The site on this DUF551 domain-containing protein from Novosphingobium sp. ES2-1 posed a problem of mixed chemistry. It consisted largely of loops rich in acidic residues and serines, interspersed with arginines and aromatic rings, so the antibody Fv facing it had to accommodate both charges and replace the hydrogen bonds that these groups make with water. Every structure and binding outcome here came from computation, not experiment.

Target sequence: MTTDWKPISTAPKNEAGEFLGPTILIYYQADGLPWPAYWGPSSDSRIDGAWMCADDDAGEFRTEDVTHWMPLPPAPTPQEARHD

Starting Fv: VH: EVKLHQSGAELVNPGASVKISCKAPGYPYRRWFIEWVKQRPGHGLEWIGEIDMLDLETNYNEKFKDKATFTADTSSNTAYMQLSSLTSDDSAVYYCAKSAIRYWGQGTTVTVSS VL: DIELTQSPSSMYASLGERVTITCKASQDVKKWFNWFQQKPGKSPKTLIYHANFLEDGVPSRFSGSGSGQDYSLIISSLEFEDMGIYYCLQTYGLPKTFGGGTKLELK

Co-folded model of the target and the binder:
Amino acid sequence: MTTDWKPISTAPKNEAGEFLGPTILIYYQADGLPWPAYWGPSSDSRIDGAWMCADDDAGEFRTEDVTHWMPLPPAPTPQEARHD
Amino acid sequence: EVKLHQSGAELVNPGASVKISCKAPGYPYRRWFIEWVKQRPGHGLEWIGEIDMLDLETNYNEKFKDKATFTADTSSNTAYMQLSSLTSDDSAVYYCAKSAIRYWGQGTTVTVSS
Amino acid sequence: DIELTQSPSSMYASLGERVTITCKASQDVKKWFNWFQQKPGKSPKTLIYHANFLEDGVPSRFSGSGSGQDYSLIISSLEFEDMGIYYCLQTYGLPKTFGGGTKLELK
């Protein structure tokens, strides 16, 4: 199972009339870490939106530093036991 | 749970300045804003402006641009608002808020003696 | 400035009653709209953010609706602890602006 990073320009955002986009995994180059995030309203109303941390706080990722995304990984599958 | 903590009440003379602090949880490398709001009995609530705790950029309500000055200490996640040339019209409760005014501080009462 | 016209300015309601408070913006604010409650001597407490999202820890009898210029706060069944002043707030335009408040009192 391999998940490839995609350019952020292809990331799903909110649909017309929706407040929030789906939760995805973004790569944030400012700290070098992947984060669960969604597209939502920025505290700066002069911009259309921002990538928001899916954690319980309202921090916004700086748009120019969100470079890639991928779907969230699926939940781990329990390893099947072997009985020989 | 987001909690904002403001400095204590101030009793000040006309013409003086006062500096109010607001400490809030912050996040390295991410944009987050501290908003400042004035509440005056009989006059409702007024947005004073905001500071971006990442880049220290500010947006002031034009009504307050000659009254309020925002600064911050990003290492301690503490924002400051200085109010200058105080008059009785500046007597109010001042709140800091976070996340498009979703989370509120406890308020700081400023009383300008007459 | 975007003006918020909040109605009513005050009201009396009975326990268990459905209460609706409205707020009309002078222009489309794109659901950048919060509702908060303030009790005497206390700081504001957000109830609803971005038009219709319930803040954590707020009872489910509170709900928000609206889009464009027209927004409503609904209390489905009024309880004693719901007394206080309710405010709307838009965060779409600068300066950010508040409604005039609605004082909610029990009959």

Residues were numbered sequentially along each chain, not by an antibody convention. Each step was made on, and compared with, the reference, the best design up to that point.

## Step 1

Heavy Y27->E in CDR-H1 was combined with heavy S99->V in CDR-H3. Y27 had grazed target D57 and G59, and S99 had grazed target S43 and A58. The variant underperformed by a wide margin in silico and was discarded. No reliable binding pose emerged. A carboxylate near target D57 and the loss of a hydroxyl at heavy 99 were both plausible causes, but were not separated.

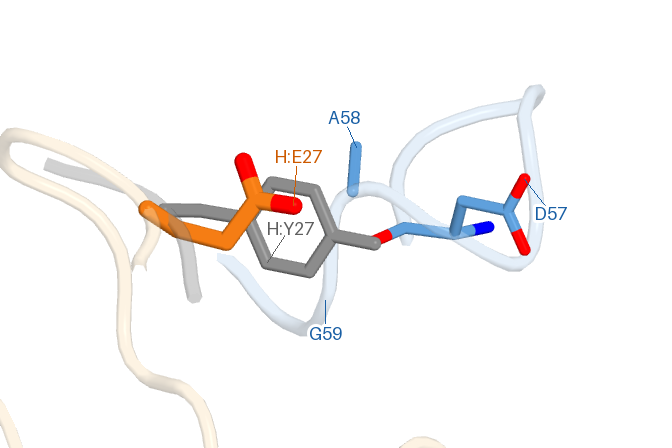
Heavy Y27->E near target D57, A58 and G59, with the old side chain gray, the new one orange and target residues blue. Each close-up shows one of several predicted models, with close polar atoms joined by dashes; the discussion ignores those that don't recur across predictions.

## Step 2

Light T91->L replaced a CDR-L3 threonine that lay at the edge of target S45. The design was predicted to bind more tightly and became the reference. Leucine made no consistent target contact, leaving the gain unexplained.

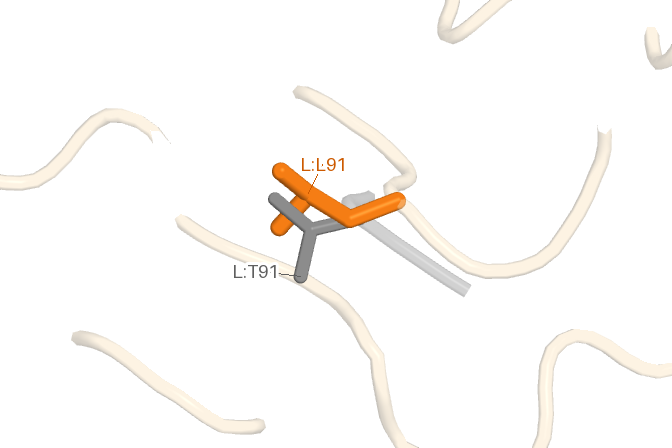
Light T91->L, with no target residue close enough to be drawn.

## Step 3

Light W32->R removed a CDR-L1 ring that rested on target P41. Predicted binding was essentially unchanged, and the reference stood. Arginine kept that packing and hydrogen-bonded to the backbone of target S42, I47 and D48. However, heavy R31 lost its salt bridge with target D44, which may have offset the new bonds.

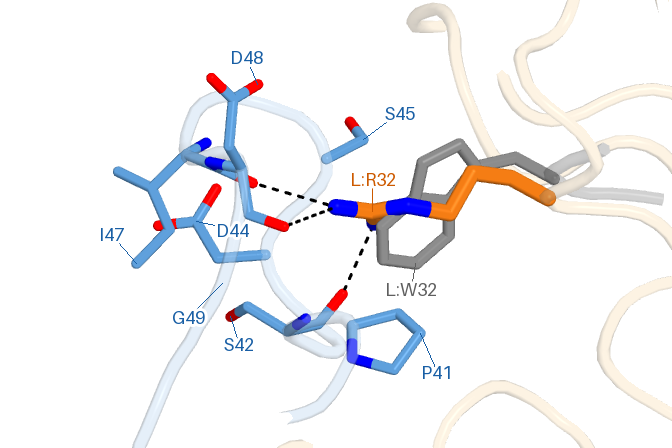
Light W32->R with target P41, S42, D44, S45, I47, D48 and G49.

## Step 4

Heavy D52->E lengthened a CDR-H2 side chain that had no persistent target contact. This variant outperformed the reference in silico and replaced it. E52 also stayed clear of the target, while heavy E57 came close to the like-charged target D44. Neither observation accounted for the improvement.

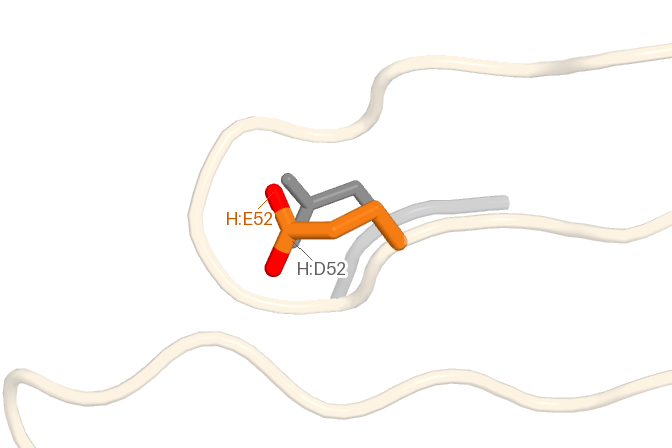
Heavy D52->E, with no target residue within drawing range.

## Step 5

Heavy Y103->F took the hydroxyl from a CDR-H3 ring lying against target D57. By the model, binding was about as likely as before, so tyrosine stayed. Phenylalanine packed on the same residue, suggesting that the hydroxyl added little.

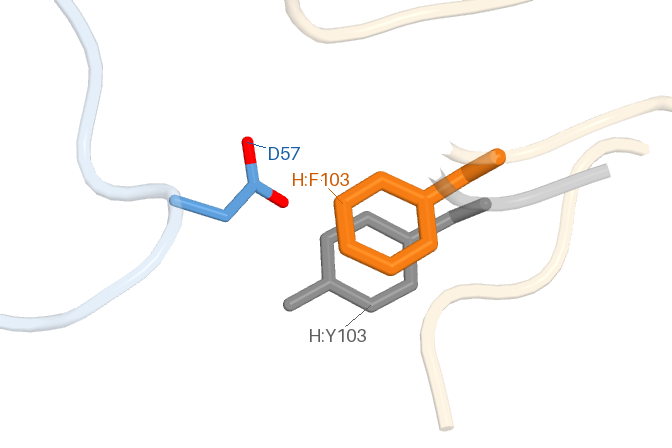
Heavy Y103->F beside target D57.

## Step 6

Heavy Y29->I altered a CDR-H1 residue that hydrogen-bonded through its backbone to target Y28 and packed against target A30 and D31. Weaker binding was predicted, and the substitution was dropped. Isoleucine preserved these contacts and added packing on target Y28, while heavy Y27 lost a hydrogen bond to target D57. The branched side chain may have fitted the loop poorly, although the contacts gave no firm explanation.

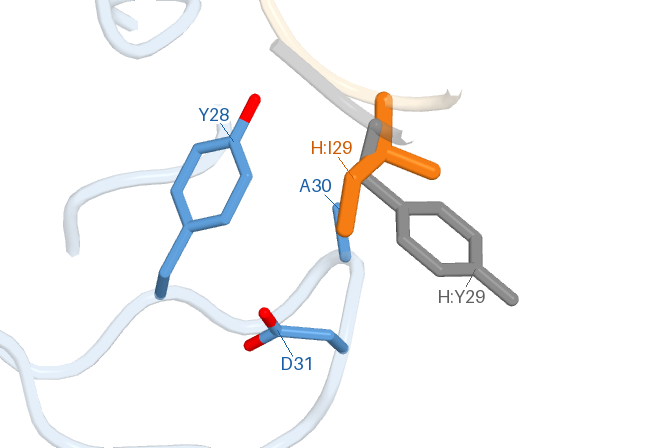
Heavy Y29->I with target Y28, A30 and D31.

## Step 7

Heavy R31->E in CDR-H1 was paired with heavy A100->S in CDR-H3. R31 had formed salt bridges with target D44 and E60, bonded backbone to backbone with E60 and packed on target R62; A100 had only brushed target S43. The pair was far less likely to bind, by the model, and was rejected.

E31 kept the backbone bond and packing but lost both salt bridges and placed a negative charge beside target E60. S100 gained a hydrogen bond to target S43, whereas heavy S99 lost one to target D57. Charge reversal was the likeliest cause, though it was not tested alone.

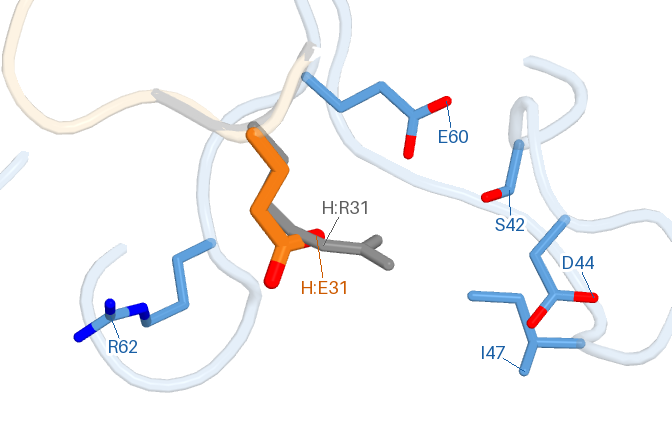
Heavy R31->E among target S42, D44, I47, E60 and R62.

## Step 8

Heavy E35->Y introduced a ring at a CDR-H1 position with no steady target contact. The variant matched the reference in silico and was not kept. Tyrosine only just reached target S43, probably too lightly to matter. The bond from heavy Y27 to target D57 disappeared again, so that loss alone was unlikely to explain step 6.

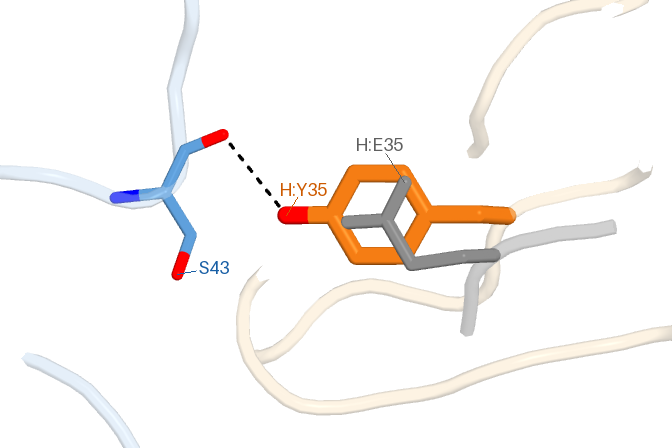
Heavy E35->Y near target S43.

## Step 9

Light K31->V shortened a CDR-L1 side chain that leaned on target F19. The prediction hardly moved, and lysine was retained. Valine packed on the same ring, implying that this contact needed a hydrocarbon surface more than a charge. Heavy Y27 once more lost its bond to target D57.

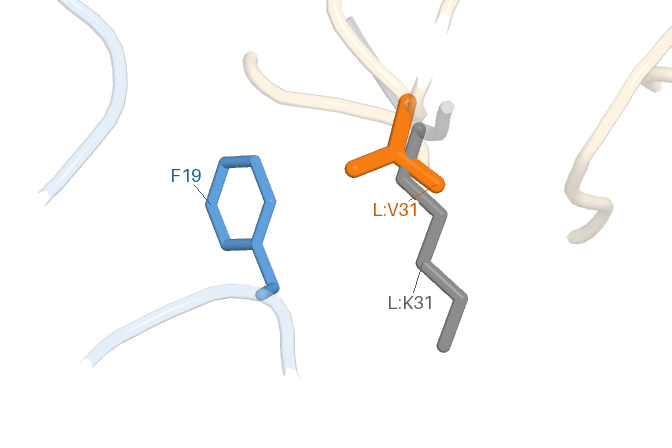
Light K31->V against target F19.

## Step 10

Light W32->R returned, together with light L94->G in CDR-L3. W32 had packed on target P41 and S42, and L94 had skimmed target S45. The model rated the combination more likely to bind, making it the new reference.

R32 packed on target F19 and P41 and bonded to the target S42 backbone. G94 remained marginal to target S45, but heavy E50 now hydrogen-bonded to that serine's side chain and backbone, and heavy N59 also bonded to it. Removing leucine may have let the target loop settle closer. W32->R had been neutral on an earlier reference, but L94->G was never tested alone, so credit belonged to the pair.

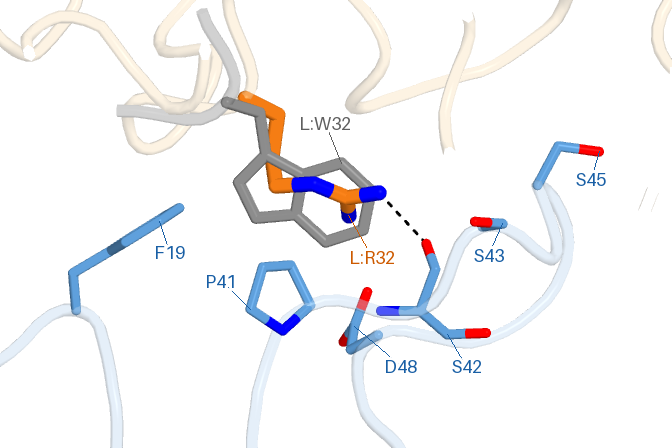
Light W32->R with target F19, P41, S42, S43, S45 and D48.

## Step 11

Light G93->S added a small side chain to a CDR-L3 position lacking regular target contact. It neither outperformed nor underperformed in silico, and the reference was unchanged. Serine made only a glancing contact with target S45, apparently of little value.

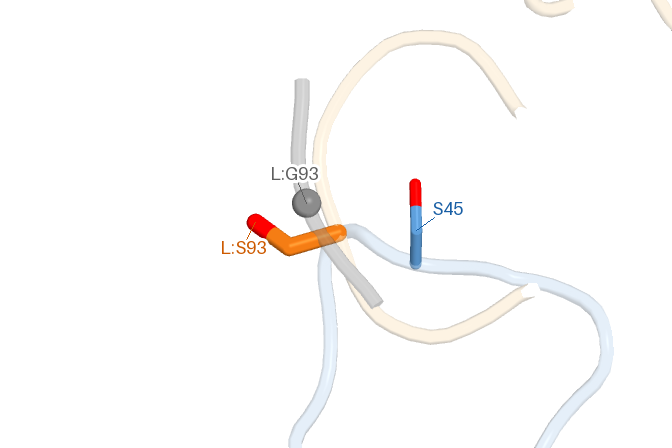
Light G93->S near target S45.

## Step 12

Heavy Y29->G, light L91->T and light G93->S were made together. Heavy Y29 had packed on target A30 and D31 and bonded through its backbone to target Y28; neither light residue had held a target contact. Tighter binding was predicted, and all three were carried forward.

Heavy G29 gave up the packing but kept the backbone bond. Light T91, a reversal of step 2, made no steady contact, and light S93 brushed target S45. Elsewhere, heavy A100 gained packing on target S43, light H50 gained packing on target P41, and light R32 bonded to the target D48 backbone. The Fv may have seated better against this loop, although no single substitution could be credited.

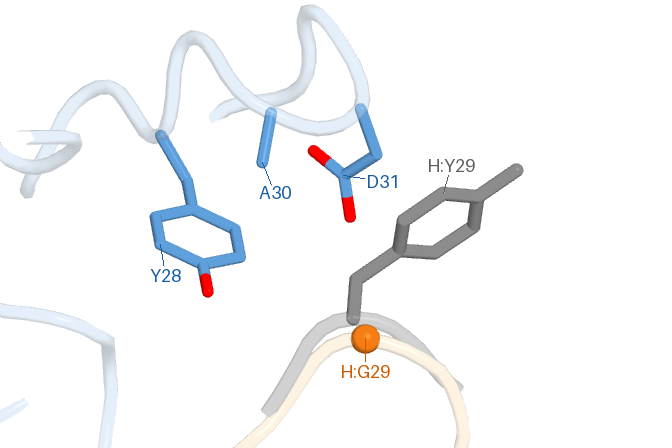
Heavy Y29->G with target Y28, A30 and D31.

## Step 13

Heavy N59->W in CDR-H2 accompanied light G94->Y. N59 had hydrogen-bonded to target S45 and packed on target R46, while G94 had bonded backbone to backbone with target S45. The result was level with the reference in silico and was set aside.

W59 packed on target D44 and R46; Y94 packed on target S45 and R46 and bonded to the S45 backbone. Heavy R30 and light R32 also gained contacts, but heavy R31 lost its salt bridge with target E60, and heavy E50 its bond to the target S45 backbone. Gains and losses probably cancelled.

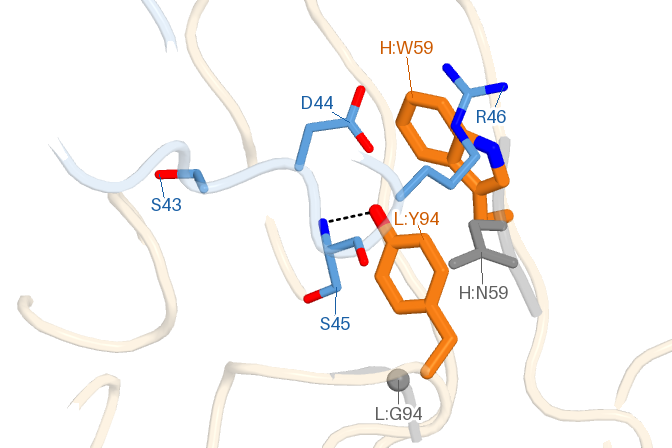
Light G94->Y and heavy N59->W around target S43, D44, S45 and R46.

## Step 14

Heavy E57->D shortened a CDR-H2 acid that formed a salt bridge with target R46 while lying near target D44. The model saw no clear difference, so glutamate remained. Aspartate kept the bridge and avoided the like charge, suggesting that the repulsion had been minor.

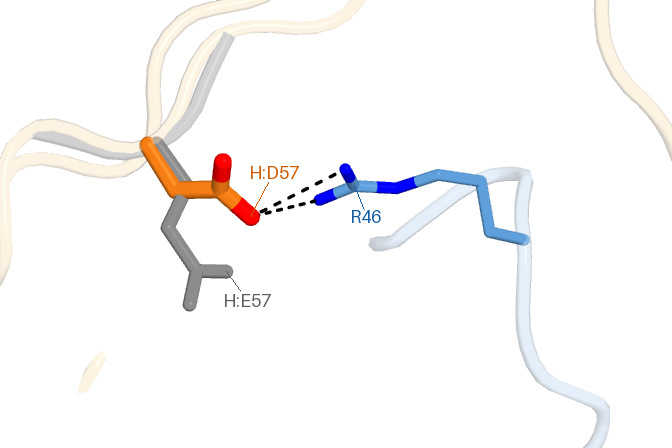
Heavy E57->D beside target R46.

## Step 15

Heavy P28->R placed a positive charge at a CDR-H1 position without lasting target contact. Predicted binding stayed about the same, and the substitution was not adopted. Arginine likewise failed to engage the target, which probably explained the small effect. Elsewhere, packing was gained on target S45 and F19 and lost on target E60.

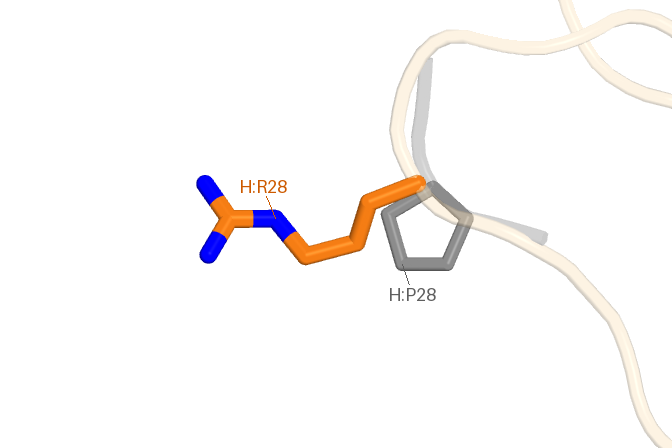
Heavy P28->R, with no target residue near enough to be shown.

## The resulting design and what the predictions favored

The best design was that of step 12, carrying heavy Y29->G and D52->E and light W32->R, G93->S and L94->G. It was predicted to bind far more tightly than the starting Fv, with a confidently modelled interface.

Final Fv: VH: EVKLHQSGAELVNPGASVKISCKAPGYPGRRWFIEWVKQRPGHGLEWIGEIEMLDLETNYNEKFKDKATFTADTSSNTAYMQLSSLTSDDSAVYYCAKSAIRYWGQGTTVTVSS VL: DIELTQSPSSMYASLGERVTITCKASQDVKKRFNWFQQKPGKSPKTLIYHANFLEDGVPSRFSGSGSGQDYSLIISSLEFEDMGIYYCLQTYSGPKTFGGGTKLELK

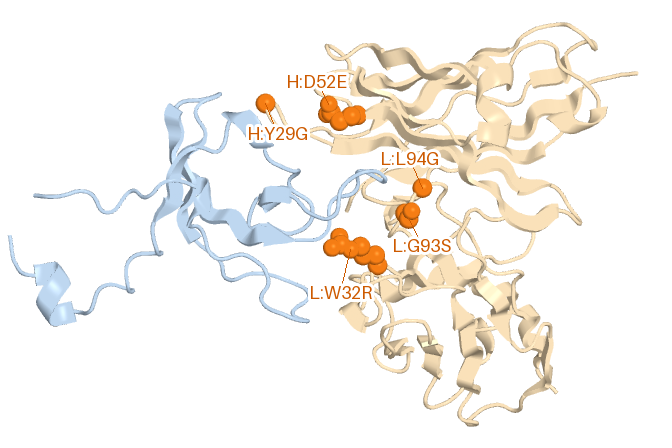
The final complex, with the target pale blue, the binder pale orange and side chains that differ from the start as orange spheres.

The predictions favored a charge pattern complementary to the target loops. Heavy R31, K98 and R102 met target D44 and E60, D57, and D56, respectively, while acids at heavy 55 and 57 paired with target R62 and R46. Around target S43 and S45, the best design used polar side chains and backbone groups from heavy E50, N59 and A100 and light G94 and K96. Light R32 bonded to the target backbone, and light K31, H50 and F53 covered target F19, L20 and P41. Heavy 29 could be as small as glycine, and heavy 103 accepted either tyrosine or phenylalanine.

The predictions disfavored isoleucine at heavy 29 and, most strongly, variants with glutamate at heavy 27 or 31, facing target acids, although each of those carried a second substitution. Added bulk at heavy 35, or at heavy 59 with light 94, brought no predicted benefit.